# Mutations at a nanobody interface with a Nocardiopsis phosphopantetheine-binding protein

The surface covered by the nanobody was largely helical, with exposed hydrophobic side chains bordered by acidic ones. It belonged to a phosphopantetheine-binding protein from Nocardiopsis, possibly a single domain of it. All structures and effects below came from computational prediction rather than measurement, and real binding may differ.

Target sequence: MFDKDDVRTRIVEFLGEIYPDRDDISITLRMTDLDSFGIVQLLLALEEHYDVAVLEEMSRFQGEGLEQFADFFSGIGVDTAPAATE

Starting nanobody: QVQLQESGGGLVQAGGSLRLSCTASGRVSRIAAMGWFRQAPGKEREFVATVLLIFPFTDYADSVKGRFTISRDNAKNTVYLQMNSLKPEDTAVYYCAAAWLSRGPSSKLIIYWGQGTQVTVSS

A model of the two together, with the target as the first chain:
Amino acid sequence: MFDKDDVRTRIVEFLGEIYPDRDDISITLRMTDLDSFGIVQLLLALEEHYDVAVLEEMSRFQGEGLEQFADFFSGIGVDTAPAATE
Amino acid sequence: QVQLQESGGGLVQAGGSLRLSCTASGRVSRIAAMGWFRQAPGKEREFVATVLLIFPFTDYADSVKGRFTISRDNAKNTVYLQMNSLKPEDTAVYYCAAAWLSRGPSSKLIIYWGQGTQVTVSS
């Protein structure tokens, strides 16, 4: 489980690196405001930075926006079953 | 870690249809996206379509929008490319690709490729 404000800040930072020429990067974007490559790159950056497996948990994510995704990501590992730690 | 097997290519007249399939095996739980690329003789491999397995998101090259549809069957680890209204310029070897996310000291995106299947559209 991670601090939600830290996760939101990191998501915006990683997206700024992935999309250095966009001026609309903010936590209020929807996932569909990105492209498939950017979404995959964001997941890779988050898994590396926080050392967690988010990919296998993505089927549980039901939101559309980055704020909802940040809240979802902050809760990864709360149910500490082996599947969460690979 | 991942093997991809394409099928469904062949010869078809302009205006016709084909359906390509690609089945993934191996460590499929770490596949984030699957898609199709194509390469015509003397040209670079180009993007055709992709579907995320982790989020309901599909994307298409402008040249195929409205004619091609990508879909997936997660229970079979298979993606499909339905190609309608085919044109001679669609002639190419079509490659299935999978974006696989490794985990380790340095997490990496690894692209696995199929062997390719020939699609030939005659005028």

Residues were numbered sequentially along each chain, without an antibody numbering scheme, and all mutations were in the binder. In the starting model, its CDR2 loop covered target Met31, Ser36, Ile39, Met58 and Phe61. CDR1 and CDR3 reached target Val40, Leu44 and Leu55, along with an acidic rim formed by Glu47, Asp51 and Glu56.

## The hydrophobic face and its acidic rim

The first variant combined Ile31Glu with Leu52Asp, and the predicted consequence was a large loss in complex formation. Binder Ile31 had grazed target Leu55, while Leu52 had rested against target Ser36 and Ile39. The variant could not be placed reliably. Carboxylates are costly to bury and would plausibly be repelled by this acidic target. The starting design remained the best design so far.

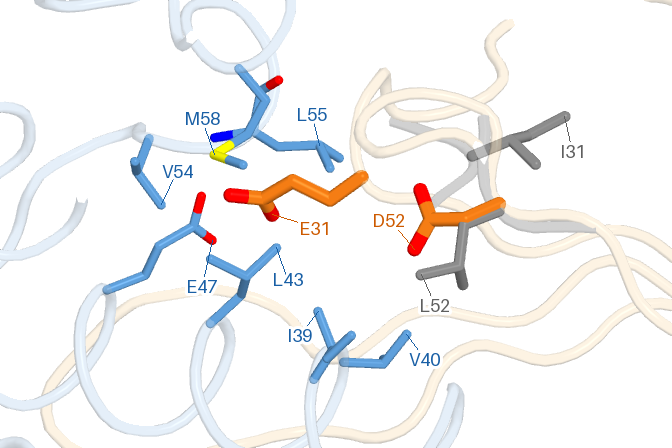
Leu52Asp and Ile31Glu overlaid on the earlier pose, with old side chains in gray, new ones in orange and target residues, including Ile39, Val40 and Leu55, in blue. Only one of the repeated predictions is pictured each time, with dashes for its possible hydrogen bonds; the description keeps to bonds found in a majority of the models.

With Arg30Ile and Ile54Val, the modelled interaction lost strength. Binder Arg30 had formed salt bridges with target Glu47 and Glu56, whereas isoleucine found no lasting partner. Val54 kept target Met58 and made a backbone hydrogen bond with Ser59, but lost Leu43 and Leu55. New contacts elsewhere, including a hydrogen bond from binder Thr50 to target Ser36, apparently did not compensate.

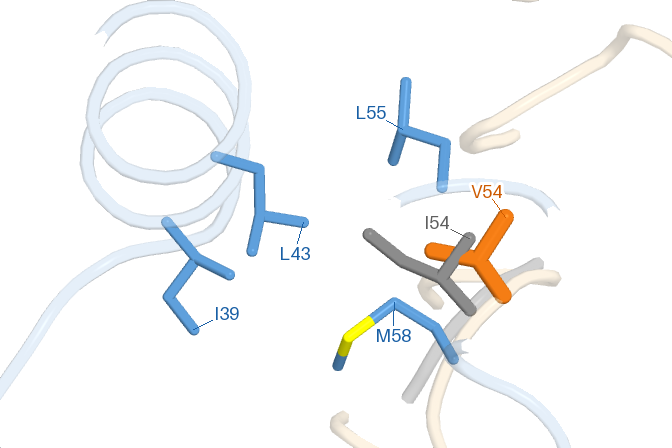
Ile54Val with target Ile39, Leu43, Leu55 and Met58.

Upon Ile31Trp and Pro105Asn, the complex was predicted to form far less readily. Binder Ile31 had been marginal and Pro105 had made no persistent contact, so the old contacts did not explain the result, and the new pose was uncertain. A bulky indole or the removal of a rigid proline may have altered loop shape.

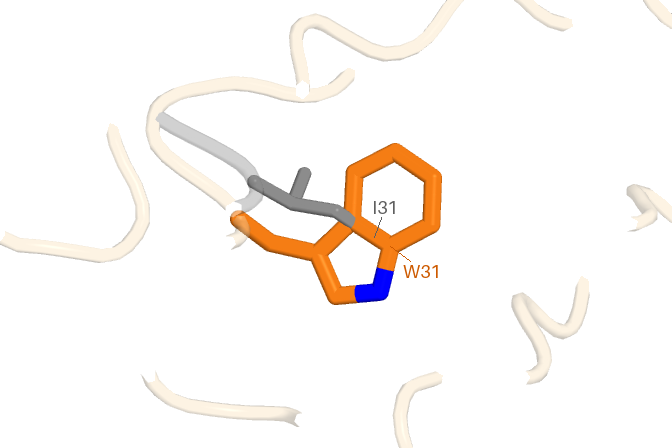
Ile31Trp, with no target residue near enough to be drawn.

Our model estimated that Leu101Thr with Leu109Phe diminished binding. These CDR3 leucines had lain against target Leu55 and Val40, respectively. No dependable pose emerged, but threonine offers less nonpolar surface, and a rigid ring may fit poorly where leucine sat.

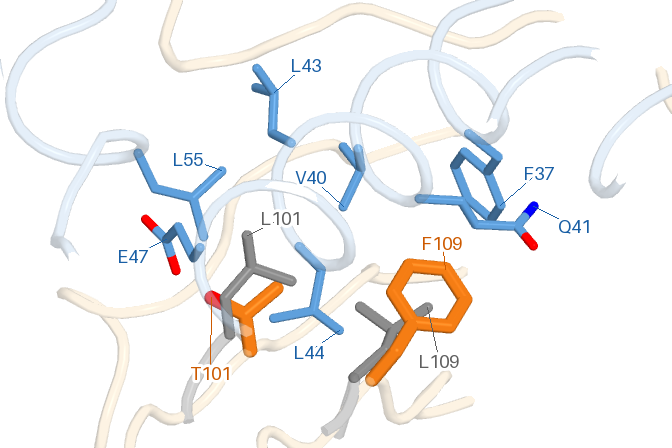
Leu101Thr and Leu109Phe with target residues including Val40, Leu44 and Leu55.

As a result of Arg30Tyr and Arg103Gly, predicted affinity decreased sharply. Binder Arg103 had paired with target Asp51 and leaned on Val52 and Ala53, so this variant removed both arginines that engaged the acidic rim. Its placement was unresolved, and lost charge complementarity was a likely cause.

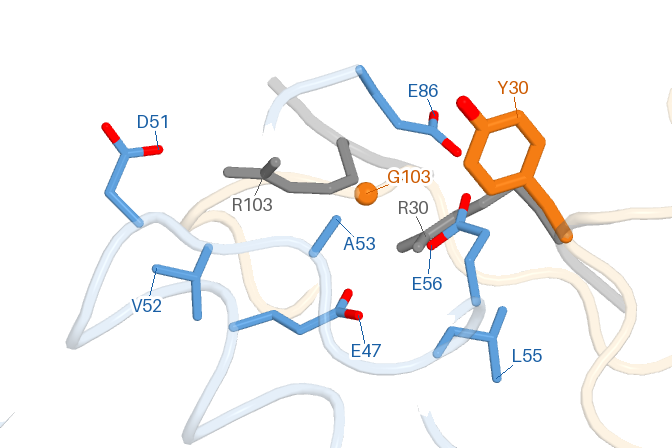
Arg30Tyr and Arg103Gly overlaid on the earlier pose, with target residues including Glu47, Asp51 and Glu56.

For Ile31Phe with Leu101Ile, the computed consequence was a loss in complex formation. Both original binder residues had bordered target Leu55, and the variant had no trustworthy pose. Because both replacements were hydrophobic, side-chain shape may have mattered more than polarity.

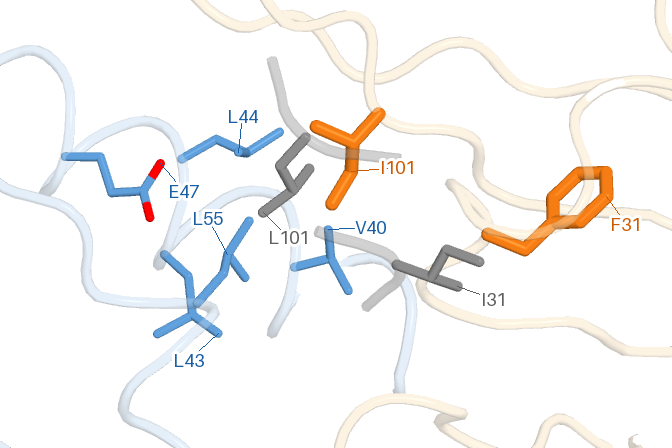
Leu101Ile and Ile31Phe with target residues including Leu43, Leu44 and Leu55.

The Arg30Gly, Ser106Gly variant was predicted to interact much more weakly than the best design so far. Glycine could not replace the salt bridges of binder Arg30, while Ser106 had only brushed target Glu48. Added loop flexibility may also have contributed, although the binding geometry remained unclear.

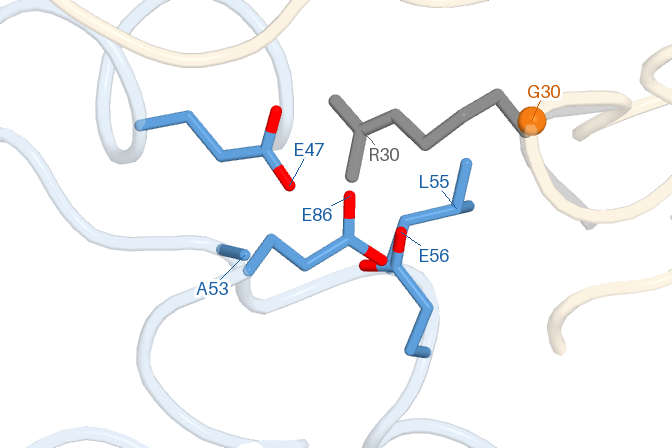
Arg30Gly overlaid on the earlier pose, with target residues including Glu47, Leu55 and Glu56.

Upon Arg30Lys and Leu52Gln, the modelled complex formed much less readily and had no well-defined arrangement. Lysine kept the positive charge but lacked the guanidinium group with which arginine can bridge carboxylates. Glutamine put a polar amide where leucine had met target Ile39. Either change could have been responsible.

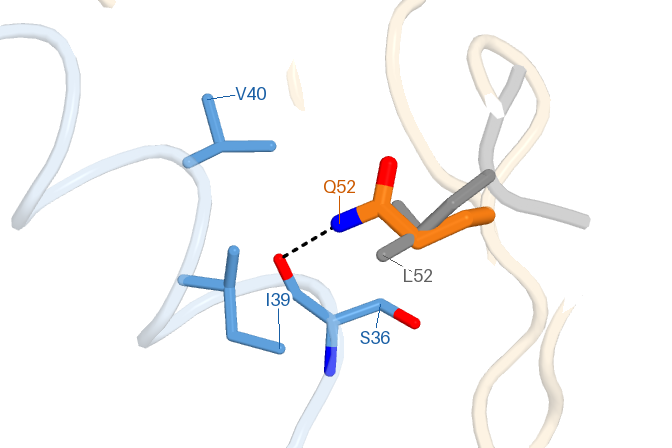
Leu52Gln with target Ser36, Ile39 and Val40.

Our model estimated that Arg30Gly with Phe55Trp greatly diminished binding. Binder Phe55 had sat against target Met31 and Phe61, and the uncertain pose left the fit of tryptophan unknown. Arg30Gly again removed the salt bridges, so the loss could not be assigned to the larger ring.

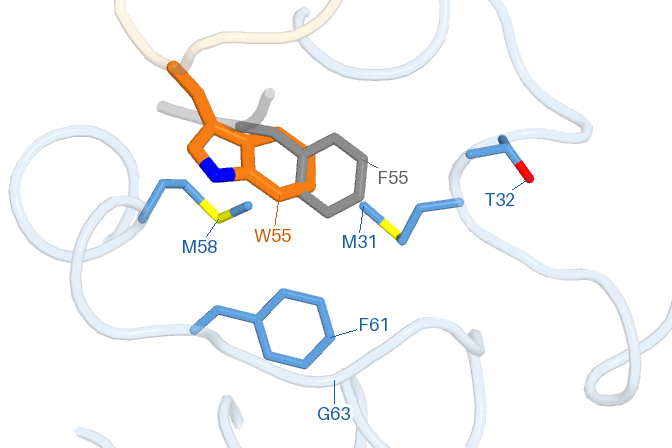
Phe55Trp with target residues including Met31, Met58 and Phe61.

With Ser29Pro and Ser107Lys, expected affinity fell steeply. Binder Ser29 had skimmed target Leu55 and Glu56, and Ser107 had contacted target Leu44. No reliable placement was obtained. Proline may have constrained CDR1, or lysine may have been ill suited to a hydrophobic neighbor despite the nearby glutamates.

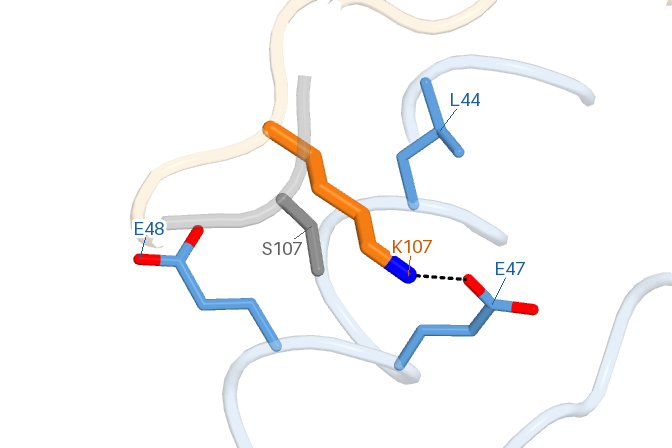
Ser107Lys with target Leu44, Glu47 and Glu48.

## The helix bearing target Ser36, Ile39 and Val40, and its surroundings

Leu52Phe with Leu109Val brought a predicted loss in complex formation. Binder Phe52 retained target Ser36 and Ile39 and extended to Val40, but the shorter Val109 nearly lost touch with Val40. Binder Leu101 also reached Val40, and Arg103 met target Glu47. The added contacts thus did not amount to a better modelled fit.

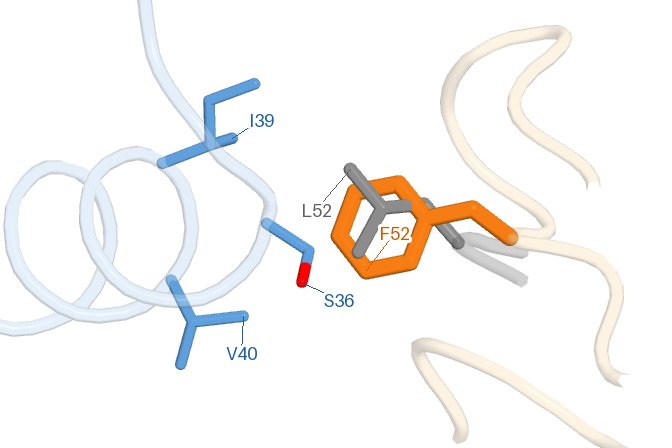
Leu52Phe with target Ser36, Ile39 and Val40.

The computed interaction of the Ser29Ile, Ile31Trp variant was far weaker. Both binder positions had only skirted target Leu55, and the variant could not be positioned with certainty. As with the earlier Ile31Trp variant, the contacts offered little explanation, and a disturbance of CDR1 was possible.

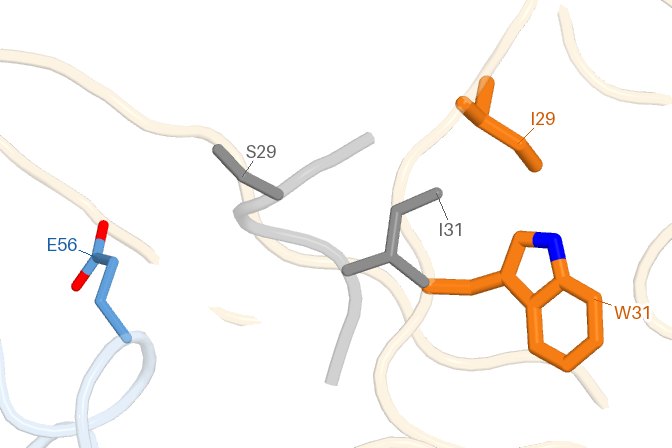
Ile31Trp and Ser29Ile with target Glu56.

Upon Arg103Asp and Ser106Tyr, the complex was expected to form far less readily. Aspartate reversed the charge that had paired with target Asp51, and tyrosine added bulk near target Glu48. Repulsion from the acidic rim was a reasonable inference, although no credible pose supported it.

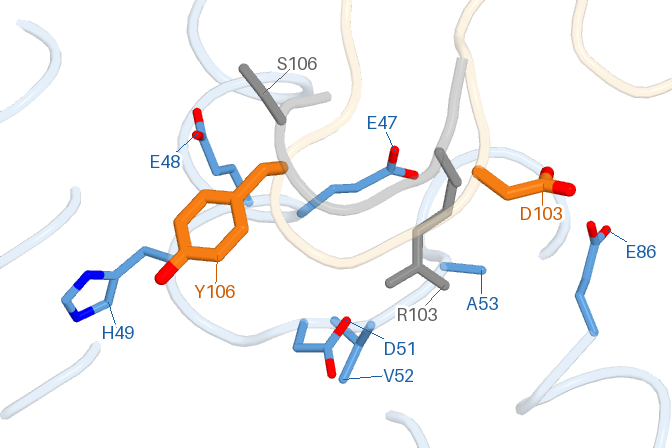
Arg103Asp and Ser106Tyr overlaid on the earlier pose, with target residues including Glu47, Glu48 and Asp51.

Our model estimated that Leu52His with Leu109Glu severely diminished binding, and it gave no dependable pose. The binder leucines that had covered target Ile39 and Val40 became polar and charged, respectively, which probably suited this nonpolar stretch poorly. The starting design was still the best design so far.

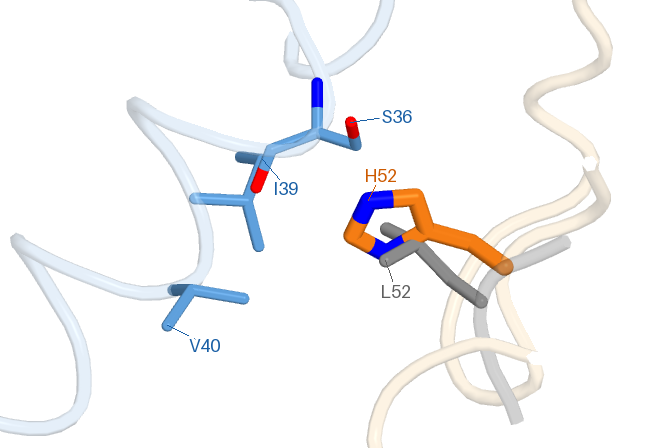
Leu52His with target Ser36, Ile39 and Val40.

As a result of Phe57Asn and Ala99Leu, predicted affinity increased. Binder Phe57 had lain across target Thr32, Asp35, Ser36 and Ile39. Asn57 kept Thr32 and hydrogen-bonded to the backbone of target Met31 and Leu34, while its own backbone bonded to Ser36. Leu99 reached target Phe37 and Val40, where alanine had made no lasting contact.

An amide against exposed backbone and a leucine against nonpolar side chains were both plausible sources of the gain. It came even though binder Asp59 approached the like-charged target Asp35 and Ser107 loosened from target Leu44. This variant became the best design so far, and both mutations were carried forward.

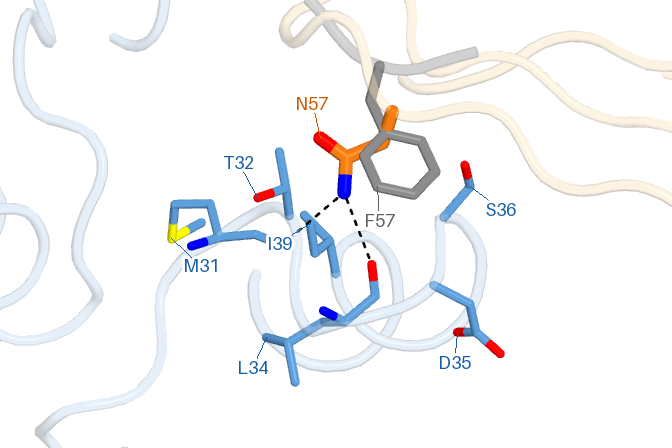
Phe57Asn with target residues including Met31, Thr32, Leu34 and Ser36.

## The patch around target Met58 and Phe61, and the CDR3 contacts

On this new background, Phe55Trp with Leu101Ile produced a computed loss in complex formation. Binder Trp55 touched the same target residues as phenylalanine had: Met31, Met58 and Phe61. Ile101 met target Val40 but gave up Leu44 and Leu55, suggesting that the β-branched side chain covered this area less well. Neither mutation was retained.

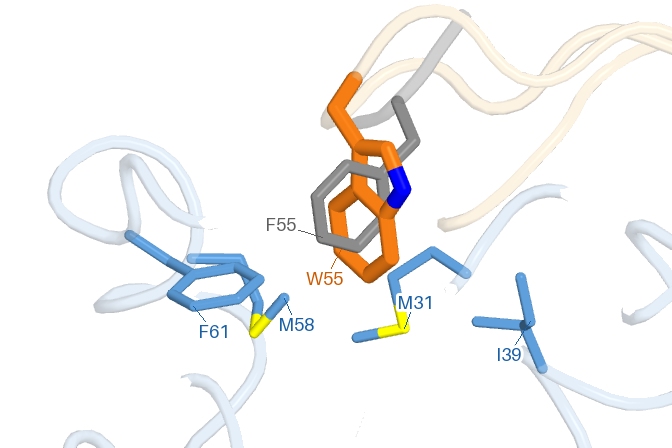
Phe55Trp with target Met31, Ile39, Met58 and Phe61.

The Phe55Trp, Ser107Asn variant gained predicted strength over the best design so far. Here Trp55 additionally reached target Phe69, and Asn107 settled against target Glu48, which serine had only grazed. The close approach of binder Asp59 to target Asp35 also disappeared. Tryptophan was therefore compatible with this hydrophobic patch, although its contribution was not isolated. Both mutations were kept.

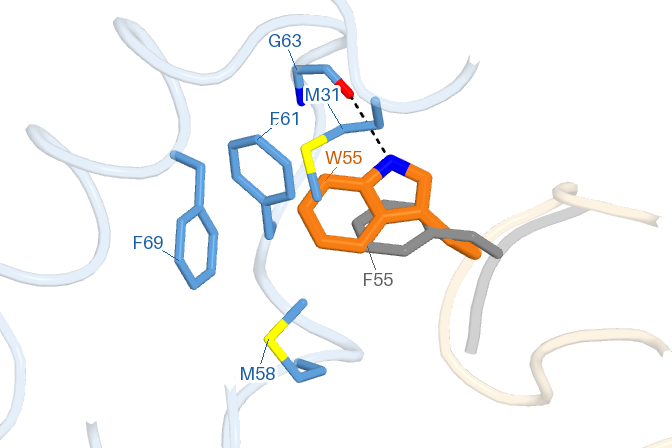
Phe55Trp with target residues including Met31, Met58, Phe61 and Phe69.

## CDR1 beside target Val40

Upon Ala32Leu and Ala33Ile, the modelled complex formed more readily. Binder Leu32 kept target Val40 but left Leu55. Ile33 lay against target Ser36, Phe37 and Val40, where alanine had only just reached Val40. Binder Asn57 gained a hydrogen bond to target Ser36 and a contact with Ile39, while Arg30 lost its salt bridge to Glu47 and its packing against Leu55 and Glu56. Fuller coverage of the helix apparently outweighed these losses, and both mutations were kept.

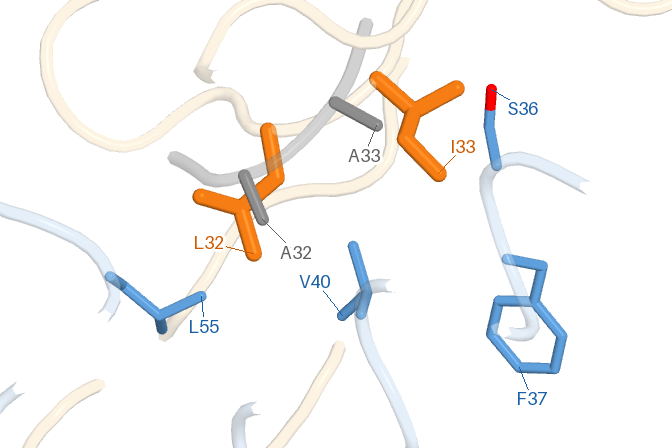
Ala32Leu and Ala33Ile with target Ser36, Phe37, Val40 and Leu55.

## The complete interface

The best design overall carried Ala32Leu, Ala33Ile, Phe55Trp, Phe57Asn, Ala99Leu and Ser107Asn. It was predicted to bind far better than the starting nanobody, with a confidently modelled interface.

Final nanobody: QVQLQESGGGLVQAGGSLRLSCTASGRVSRILIMGWFRQAPGKEREFVATVLLIWPNTDYADSVKGRFTISRDNAKNTVYLQMNSLKPEDTAVYYCAALWLSRGPSNKLIIYWGQGTQVTVSS

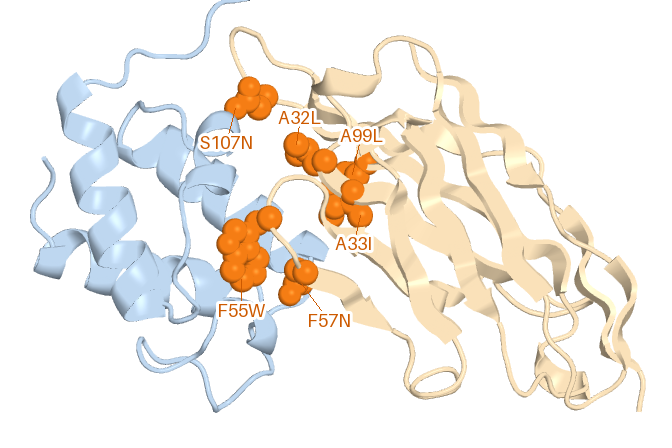
The whole final complex, with the target in pale blue, the binder in pale orange and side chains that differ from the start as orange spheres.

The predictions favored aliphatic coverage of the target's central helix. In the final model, binder Leu32, Ile33, Leu99 and Leu109 covered target Phe37, Val40 and Leu44, and Leu52 met Ile39. Alongside, they favored binder Ile54 against target Leu55 and Met58, and an aromatic side chain at binder position 55 against target Met31, Met58 and Phe61.

At the edges, they favored matched polar chemistry. Binder Asn57 hydrogen-bonded to the target Leu34 backbone and to Ser36, which binder Asp59 also engaged. Binder Arg30 paired with target Glu56, and Arg103 with Glu47 and Glu56.

Since mutations were always made in pairs, the preferences at individual positions remained inferences. With that caveat, the predictions favored keeping both arginines, Ile31 and Leu101 in the binder, and avoiding polar or charged replacements for Leu52 and Leu109, bulky aromatics at position 31, and negative charge facing the target's acidic rim.